# Shaping a minibinder for a bacterial tRNA methyltransferase

The target is bacterial tRNA (cytidine(34)-2'-O)-methyltransferase: MAFKIVLVEPQIPPNTGNIGRLCIATKSELHLVEPLGFDITEKAVRRAGLDYWKHINLTIHPSYAAFREAVGADARLFFFTKFATTTLYETKFQKDDYLVFGKETTGLPPEVHANEPKDRLLRVPMPGQDIVRSLNLAGTAHVAIYEALRQTEFNA

The starting binder has 66 residues: GVEDLTPSGKRLHRYGRRILALVRIQKDSPARQRKHLRQFARYAAAEIRAGRISRAEFAAIIRLLL

Here is the predicted structure of the unmutated complex.
């Protein structure tokens, strides 16, 4: 298994759907942490064109606290935030690492990573950050997962 | 109904609705269905053990989900 992708309070169905497809393609788990900004019904999923949801290795957690309680003590968690001083390229990833992403609007709630080591907070660098303040959530997840895959599967 | 639940009860009810939806979406995978149901049961048991949800409220939540 490659990685464990965690979306904390995702709000926009197409982003979650695209990341779900990414998880299938990379043999990664998808974890969604409530509250979600959308319904997960067969009708809603079908209307959004997300028929592949039946194939996602998916877990929904009722809260971030419940997610953290379920995560083993030895688990490695990396939190993606544009405010981090470390880039993902400065970090060594391992198989089964948790890659944690926040909601589209405001990112990760500060309490999610307040007690985490500084080297577990990562950013995706943006050379054009003078013009664009953030990357799309699904885009960020694709960049992060494939850098982690490059390190762990391709031994670069 | 739902409006009479405690905050923890409302959270468990919402989570239960998500779990039931997942079970329907993944109806061709009994292993995934069992995983979802076990996760619901584990969370509910933890909430009851912590005293955040009484056994009576849990029974009411189950009736609302069924």
């Amino acid at each position: 298994m490659a990685f464990k992708i965690v979306l904390v309070e995702p709000q926009i169905p197409p982003n979650t759907g695209n990341i779900g497809r990414l998880c299938i393609a990379t043999k990664s788990e998808l974890h969604l942490v409530e509250p979600l900004g959308f319904d997960i019904t067969e009708k809603a999923v079908r209307r959004a064109g997300l028929d592949y949801w039946k194939h996602i290795n998916l877990t929904i957690h009722p809260s971030y606290a419940a997610f953290r309680e379920a995560v083993g003590a030895d688990a490695r968690l990396f939190f993606f935030t544009k405010f981090a001083t470390t880039t993902l390229y400065e970090t060594k990833f391992q198989k089964d690492d948790y890659l944690v992403f926040g909601k589209e609007t405001t990112g990760l709630p500060p309490e999610v990573h307040a007690n985490e080591p500084k080297d577990r907070l990562l950013r995706v660098p943006m050379p054009g950050q003078d013009i664009v303040r953030s990357l799309n959530l699904a885009g960020t997840a694709h960049v992060a997962i494939y850098e982690a895959l490059r390190q762990t599967e391709f031994n670069a | 109904g739902v409006e009479d639940l405690t905050p923890s009860g409302k959270r468990l009810h919402r989570y239960g609705r998500r779990i039931l939806a997942l079970v329907r979406i993944q109806k061709d995978s009994p292993a995934r269905q069992r995983k979802h149901l076990r996760q619901f049961a584990r969370y509910a048991a933890a909430e009851i053990r912590a005293g955040r949800i009484s056994r009576a409220e849990f029974a009411a939540i189950i009736r609302l989900l069924l």

The site centres on a target strand, Leu58 to His61, followed by Pro62 and Ala66. Nearby, the target presents acidic Glu34 and Asp39, nonpolar Ile40, and a helical turn from Trp53 to His55. Two binder helices face this surface, the first including positions 7 to 26 and the second positions 32 to 43.

Every structure and binding outcome here is computed, with nothing measured. Each trial mutates the incumbent, the best design so far.

## 1. Q26M and R32Y

Problem: Binder Gln26 and Arg32 hydrogen-bond to the target backbone between Trp53 and Ile56. What do Q26M and R32Y do?

Solution: The variant ranks far lower and has no reliable pose. Methionine cannot donate glutamine's side-chain hydrogen bonds, a possible cost, though either mutation could be responsible.

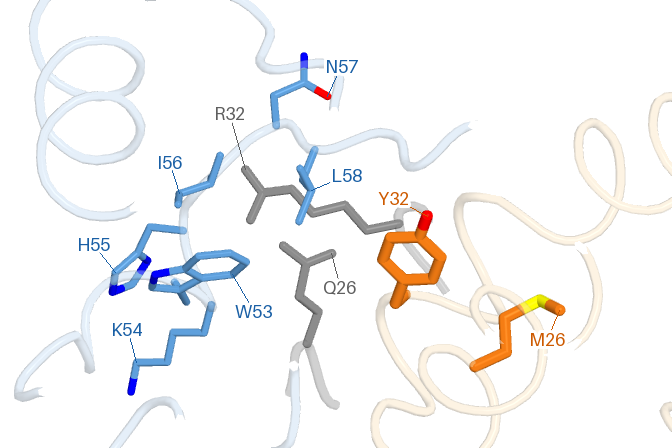
Q26M and R32Y are overlaid on the incumbent's pose near target Trp53 to Leu58, with old side chains gray, new ones orange and target residues blue. In every panel, a dashed line is a polar contact in that particular model; only those that persist from model to model count as bonds in the text.

## 2. I25Y and Y43R

Problem: Binder Ile25 nestles against target Ile40, Glu42, Trp53 and Lys54, while binder Tyr43 covers target Pro62 and Ala66. How do I25Y and Y43R fare?

Solution: They are predicted to diminish binding sharply, leaving the binder's placement uncertain. Extra bulk at 25 or a charge against the nonpolar patch may be to blame.

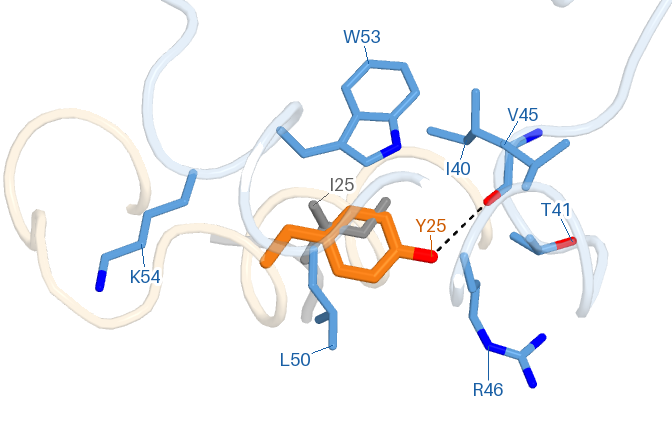
I25Y is shown beside target Ile40, Trp53 and Lys54.

## 3. R11K and Q26Y

Problem: Binder Arg11 rests on target Pro62, and binder Gln26 bonds to the backbone of target Trp53, Lys54 and Ile56. What follows from R11K and Q26Y?

Solution: This pair ranks higher and becomes the incumbent. Lys11 makes no lasting contact, while Tyr26 lies against target Lys54 and keeps the Ile56 bond. Its ring may compensate for the lost bonds, but the contacts do not clearly explain the gain.

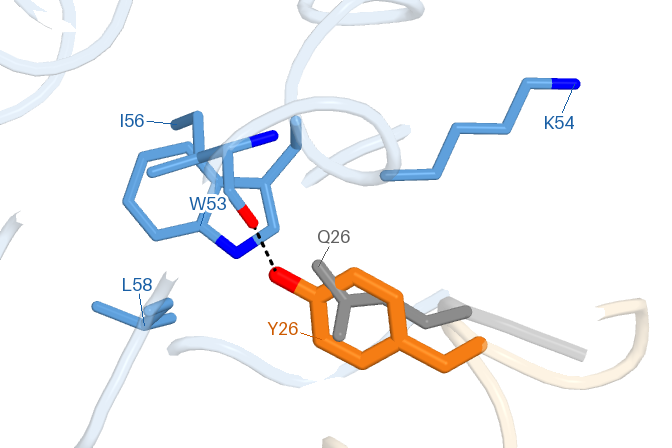
Q26Y is shown with target Trp53, Lys54 and Ile56.

## 4. L22F and K27N

Problem: Binder Leu22 meets target Ile40 and Ile60, and Lys27, in the binder's loop, grazes target Glu42. Where do L22F and K27N land?

Solution: They rank far lower, with no dependable pose. A rigid ring may fit poorly in leucine's space, although the lost charge could also matter.

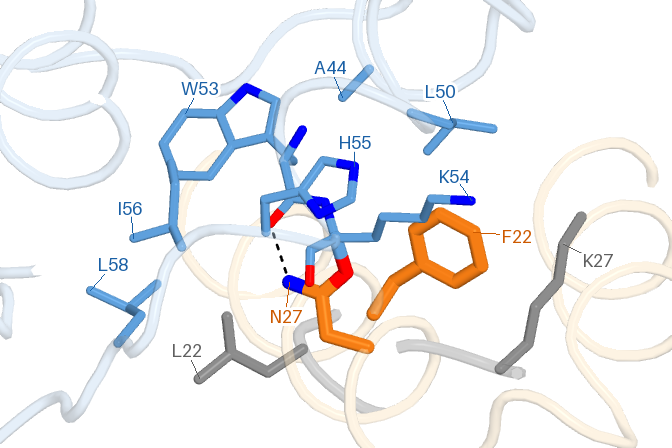
L22F and K27N appear with target Trp53, Lys54 and Leu58.

## 5. R18S and I25L

Problem: Binder Arg18 forms a salt bridge with target Glu34 and bonds to the target backbone at Leu36 and Phe38. Binder Ile25 touches target Glu42, Trp53 and Lys54. What about R18S with I25L?

Solution: Predicted binding diminishes greatly. Ser18 touches only target Ile40, and Leu25 loses target Glu42. The missing polar contacts or leucine's different branching could be the cause.

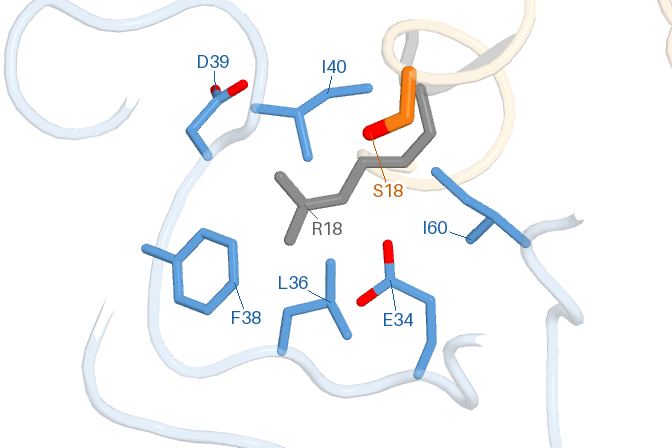
R18S is shown near target Glu34, Leu36, Phe38 and Ile40.

## 6. K11R, R18S and R32K

Problem: In the binder, Lys11 has no steady partner, Arg18 pairs with target Glu34, and Arg32 bonds to the backbone of target Lys54 and Ile56. How do K11R, R18S and R32K compare?

Solution: They are predicted to boost binding and are carried forward. Arg11 regains target Pro62, Ser18 hydrogen-bonds to target Glu34, and Lys32 makes only glancing contact. Binder Arg14 now settles against target Glu34 and Pro35 and bonds to the Pro62 backbone. Serine may make room for Arg14, a gain absent in trial 5.

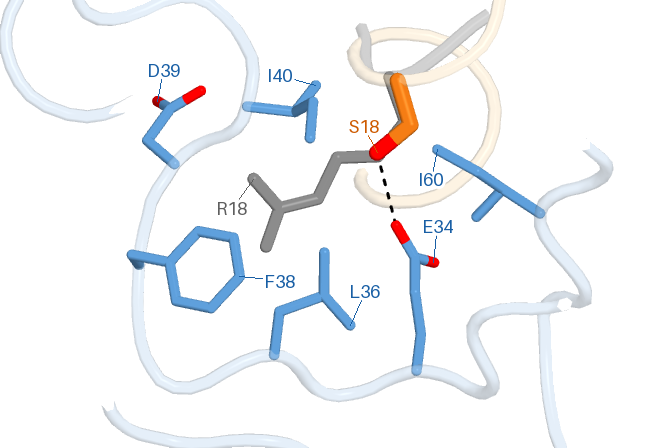
R18S appears with target Glu34, Ile40 and Ile60.

## 7. R14G, L22Q and Y43Q

Problem: Binder Arg14 pairs with target Glu34, while binder Leu22 and Tyr43 cover target Leu58, Ile60, Pro62 and Ala66. What comes of R14G, L22Q and Y43Q?

Solution: The design ranks far lower. Gly14 loses contact and Gln43 gives up target Ala66. Gln22 adds hydrogen bonds to target Trp53 and the Ile40 backbone, apparently too little to offset the lost salt bridge and nonpolar surface.

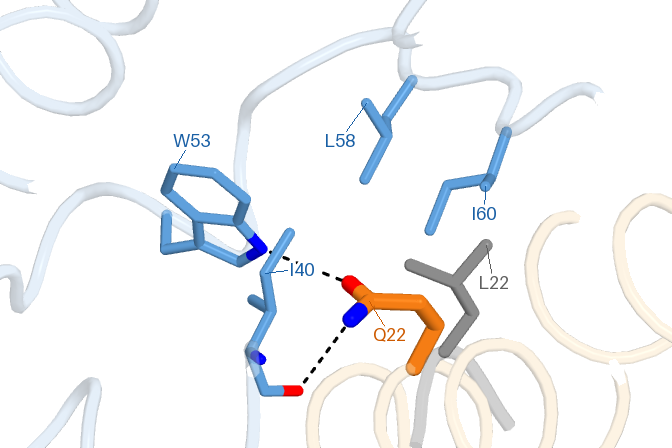
L22Q is shown among target Ile40, Trp53, Leu58 and Ile60.

## 8. Y15F, S18E, A21G and Q39R

Problem: Binder Tyr15 bonds to the target's Ile60 backbone, and binder Ser18 to target Glu34. Binder Ala21 touches target Ile40, and binder Gln39 brushes target Thr59. What do Y15F, S18E, A21G and Q39R bring?

Solution: Binding is predicted to diminish steeply. Phe15 lacks the bonding hydroxyl, and Glu18 sits near target Glu34 and Asp39, where repulsion is likely. Arg39's new bonds to the target strand do not rescue the variant.

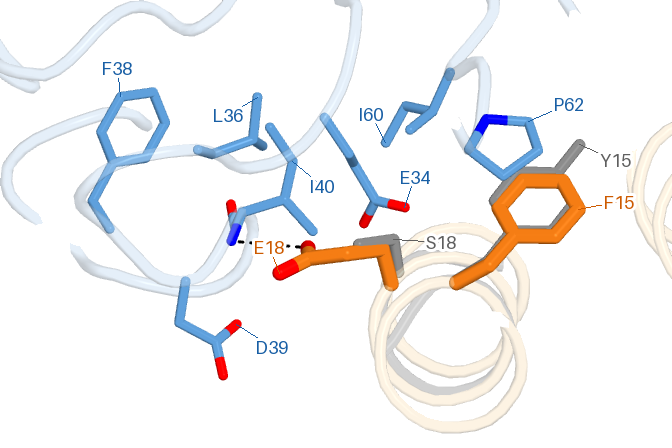
S18E and Y15F appear beside target Glu34, Asp39 and Ile60.

## 9. I25V, K35R and Y43F

Problem: In the binder, Ile25 contacts target Trp53 and Lys54, Lys35 skims the target strand, and Tyr43 covers target Pro62 and Ala66. How do I25V, K35R and Y43F rank?

Solution: They come out about level, so the incumbent stays. Val25 and Phe43 keep the same partners, and Arg35 bonds to target Thr59 and the Leu58 backbone. The hydroxyl at 43 seems dispensable.

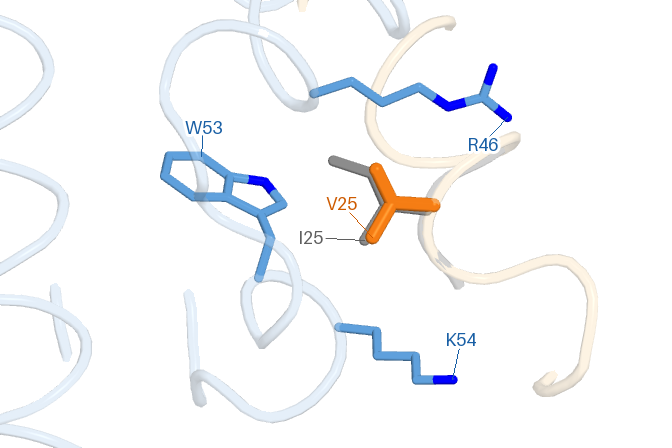
I25V is shown with target Arg46, Trp53 and Lys54.

## 10. P7E, R24E, Y26Q and Q39N

Problem: Binder Pro7 has no steady contact, while binder Arg24 and Gln39 graze target Thr41 and Thr59, respectively. Binder Tyr26 bonds to the target's Ile56 backbone. What happens with P7E, R24E, Y26Q and Q39N?

Solution: The variant ranks higher and takes over as incumbent. Gln26 bonds to the backbone of target Trp53 and Ile56. Binder Lys32 and Lys35 gain bonds to target His55, Asn57 and Leu58. This richer network may explain the gain, since neither glutamate makes steady contact and Asn39 stays peripheral.

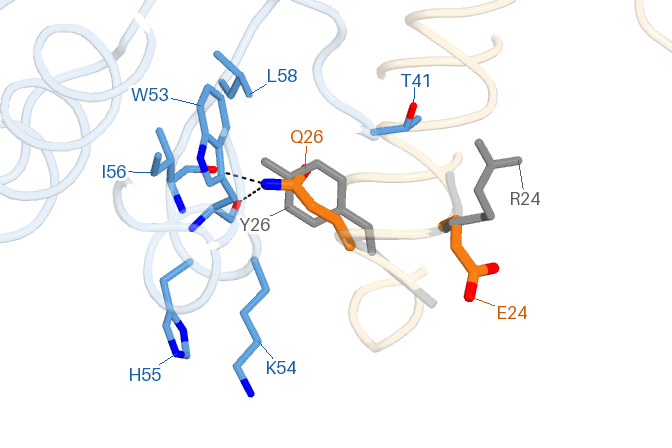
Y26Q and R24E appear with target Thr41, Trp53 and Ile56.

## 11. R14M, L22K, I25D and Y43R

Problem: Binder Arg14 pairs with target Glu34, while binder Leu22, Ile25 and Tyr43 cover largely nonpolar surface. What is the effect of R14M, L22K, I25D and Y43R?

Solution: They rank far lower, and no convincing complex emerges. Burying three charges is probably costly, as is removing a salt bridge.

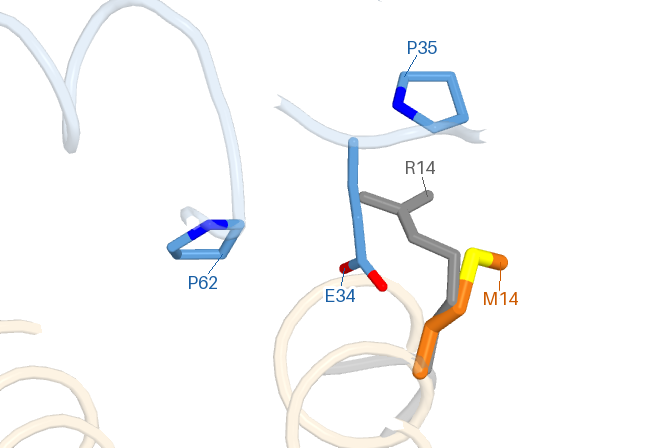
R14M is overlaid on the incumbent's pose beside target Glu34, Pro35 and Pro62.

## 12. I25L and Y43W

Problem: Binder Ile25 fits against target Ile40, Trp53 and Lys54, and binder Tyr43 against target Pro62 and Ala66. How do I25L and Y43W perform?

Solution: They are predicted to diminish binding. Trp43 keeps both partners, but Leu25 trades its neighbours for target Arg46, suggesting that shape at 25 matters alongside hydrophobicity.

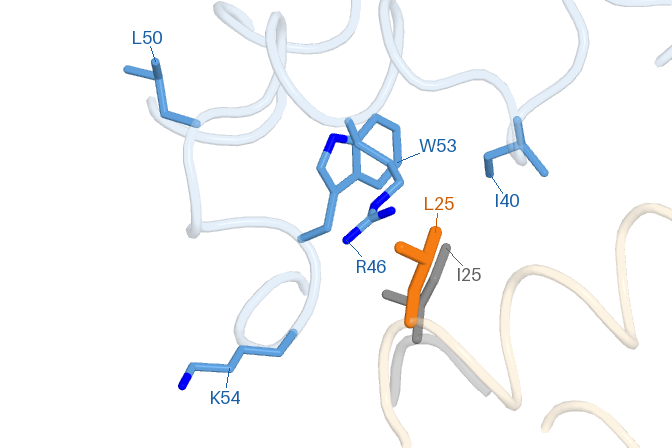
I25L is shown with target Ile40, Arg46 and Trp53.

## 13. R11M, R14K, A21Q and K32Y

Problem: Binder Arg11 and Arg14 both reach target Pro62, binder Ala21 touches target Ile40, and binder Lys32 bonds to the target's His55 backbone. Where do R11M, R14K, A21Q and K32Y lead?

Solution: The result ranks far lower. Lys14 keeps the salt bridge to target Glu34 but loses Pro35 and Pro62. Met11 makes only faint contact, and Gln21 and Tyr32 add packing. The lost backbone bonds at 14 and 32 may outweigh that addition.

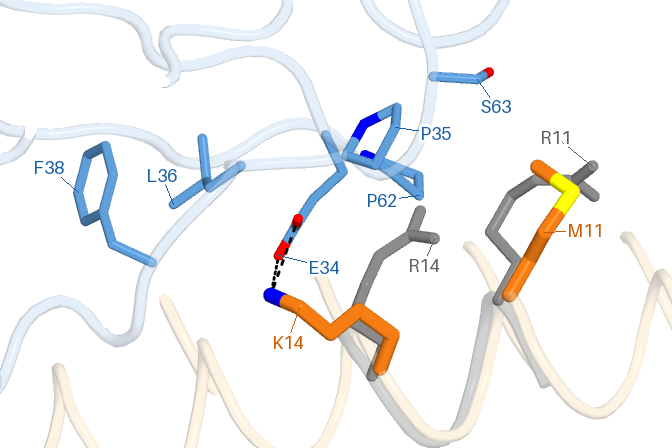
R14K and R11M appear near target Glu34, Pro35 and Pro62.

## 14. R14M, S18R, L22M and Y43H

Problem: Binder Arg14 and Ser18 share target Glu34, while binder Leu22 and Tyr43 cover target Leu58, Ile60, Pro62 and Ala66. What do R14M, S18R, L22M and Y43H change?

Solution: This combination ranks lower. Arg18 takes over the salt bridge, but Met14 disengages, Met22 trades target Ile60 for Trp53, and His43 loses target Ala66. Relocating the arginine may compensate only partly.

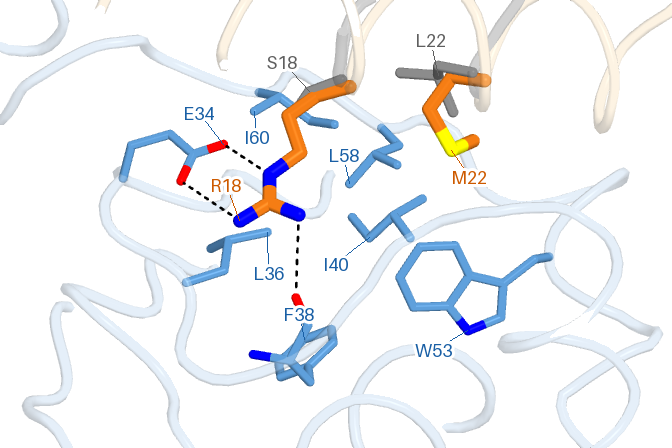
S18R and L22M are shown with target Glu34, Trp53 and Leu58.

## 15. H13Y, E24R, K32R and K35R

Problem: Binder His13 and Glu24 lack steady partners, while binder Lys32 and Lys35 hydrogen-bond along target His55 to Thr59. How do H13Y, E24R, K32R and K35R fare?

Solution: Predicted binding is essentially unchanged, and the incumbent remains. Tyr13 and Arg24 stay unengaged. Arg32 and Arg35 preserve the lysines' bonds, with Arg32 adding one to target Lys54, so either basic residue seems suitable.

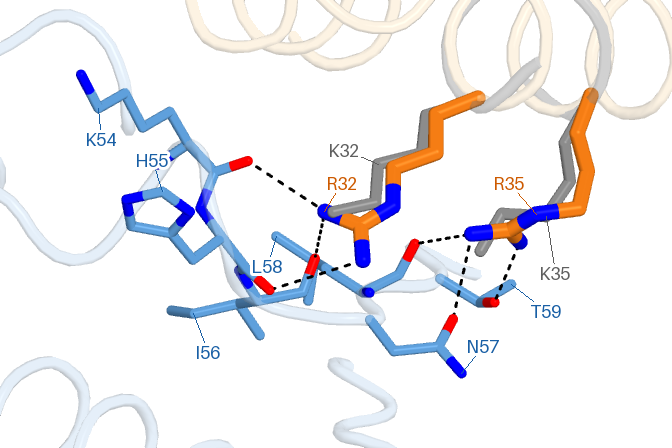
K35R and K32R appear along target Lys54 to Thr59.

## 16. Y15E, L22I, I25M and K35M

Problem: Binder Tyr15 and Lys35 hydrogen-bond to the target strand, binder Leu22 leans on it, and binder Ile25 meets target Trp53. What results from Y15E, L22I, I25M and K35M?

Solution: They are predicted to diminish binding greatly, with no trustworthy pose. Removing an aromatic ring and two donors to the strand is a plausible cause.

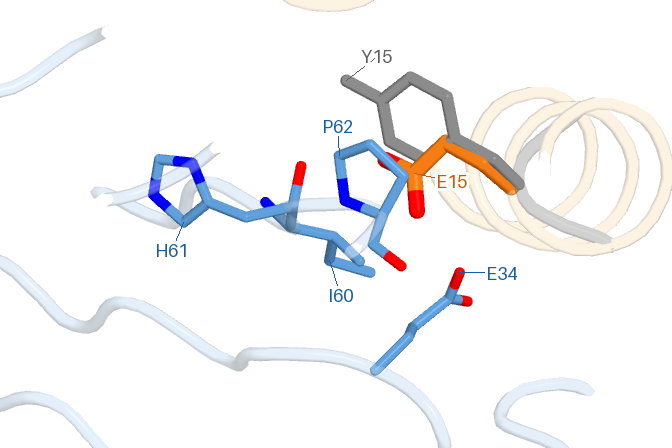
Y15E is overlaid on the incumbent's pose near target Glu34, Ile60 and Pro62.

## 17. Y15M, R17H, S18R and I25W

Problem: Binder Tyr15, Arg17, Ser18 and Ile25 engage target Ile60, Asp39, Glu34 and Trp53, respectively. What about Y15M, R17H, S18R and I25W?

Solution: The variant ranks far lower and cannot be placed reliably. Tryptophan may crowd position 25, while the bond from 15 and the salt bridge from 17 are probably lost.

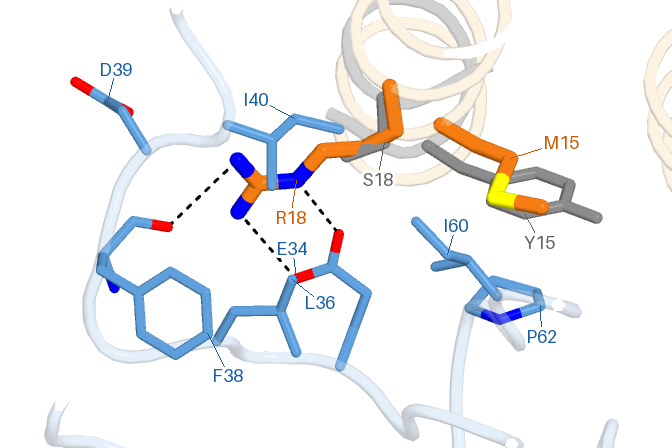
S18R and Y15M are shown with target Glu34, Asp39 and Ile60.

## What the target wants

The best design comes from trial 10 and ranks far higher than the start, differing by P7E, R18S, R24E, R32K and Q39N: GVEDLTESGKRLHRYGRSILALVEIQKDSPAKQRKHLRNFARYAAAEIRAGRISRAEFAAIIRLLL

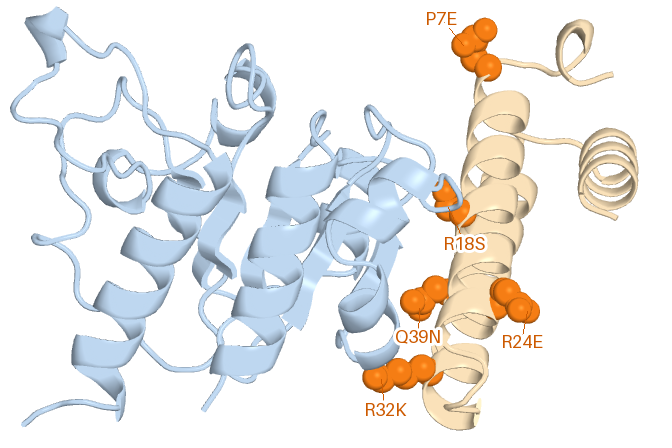
The final complex shows the target in pale blue and the binder in pale orange, with side chains that differ from the start as orange spheres.

Because every trial combines mutations, preferences at single positions are inferences. The predictions favor a closely fitted nonpolar centre on the binder: leucine at 22 against target Leu58 and Ile60, and β-branched isoleucine or valine at 25 against target Trp53. Tyrosine at 15 supplies both packing and a bond to the target strand, while tyrosine or phenylalanine at 43 covers target Pro62 and Ala66.

Around that centre, they favor binder Arg14 with a small Ser18 at target Glu34, and the best design also pairs binder Arg17 with target Asp39. Hydrogen-bond donors suit the target backbone from Trp53 to Leu58: glutamine or tyrosine at binder position 26, and lysine or arginine at 32 and 35.

The predictions disfavor designs with charges or large rings at 22 and 25, an acid at 18, tyrosine at 32, or replacements for the binder's Arg14 and Tyr15.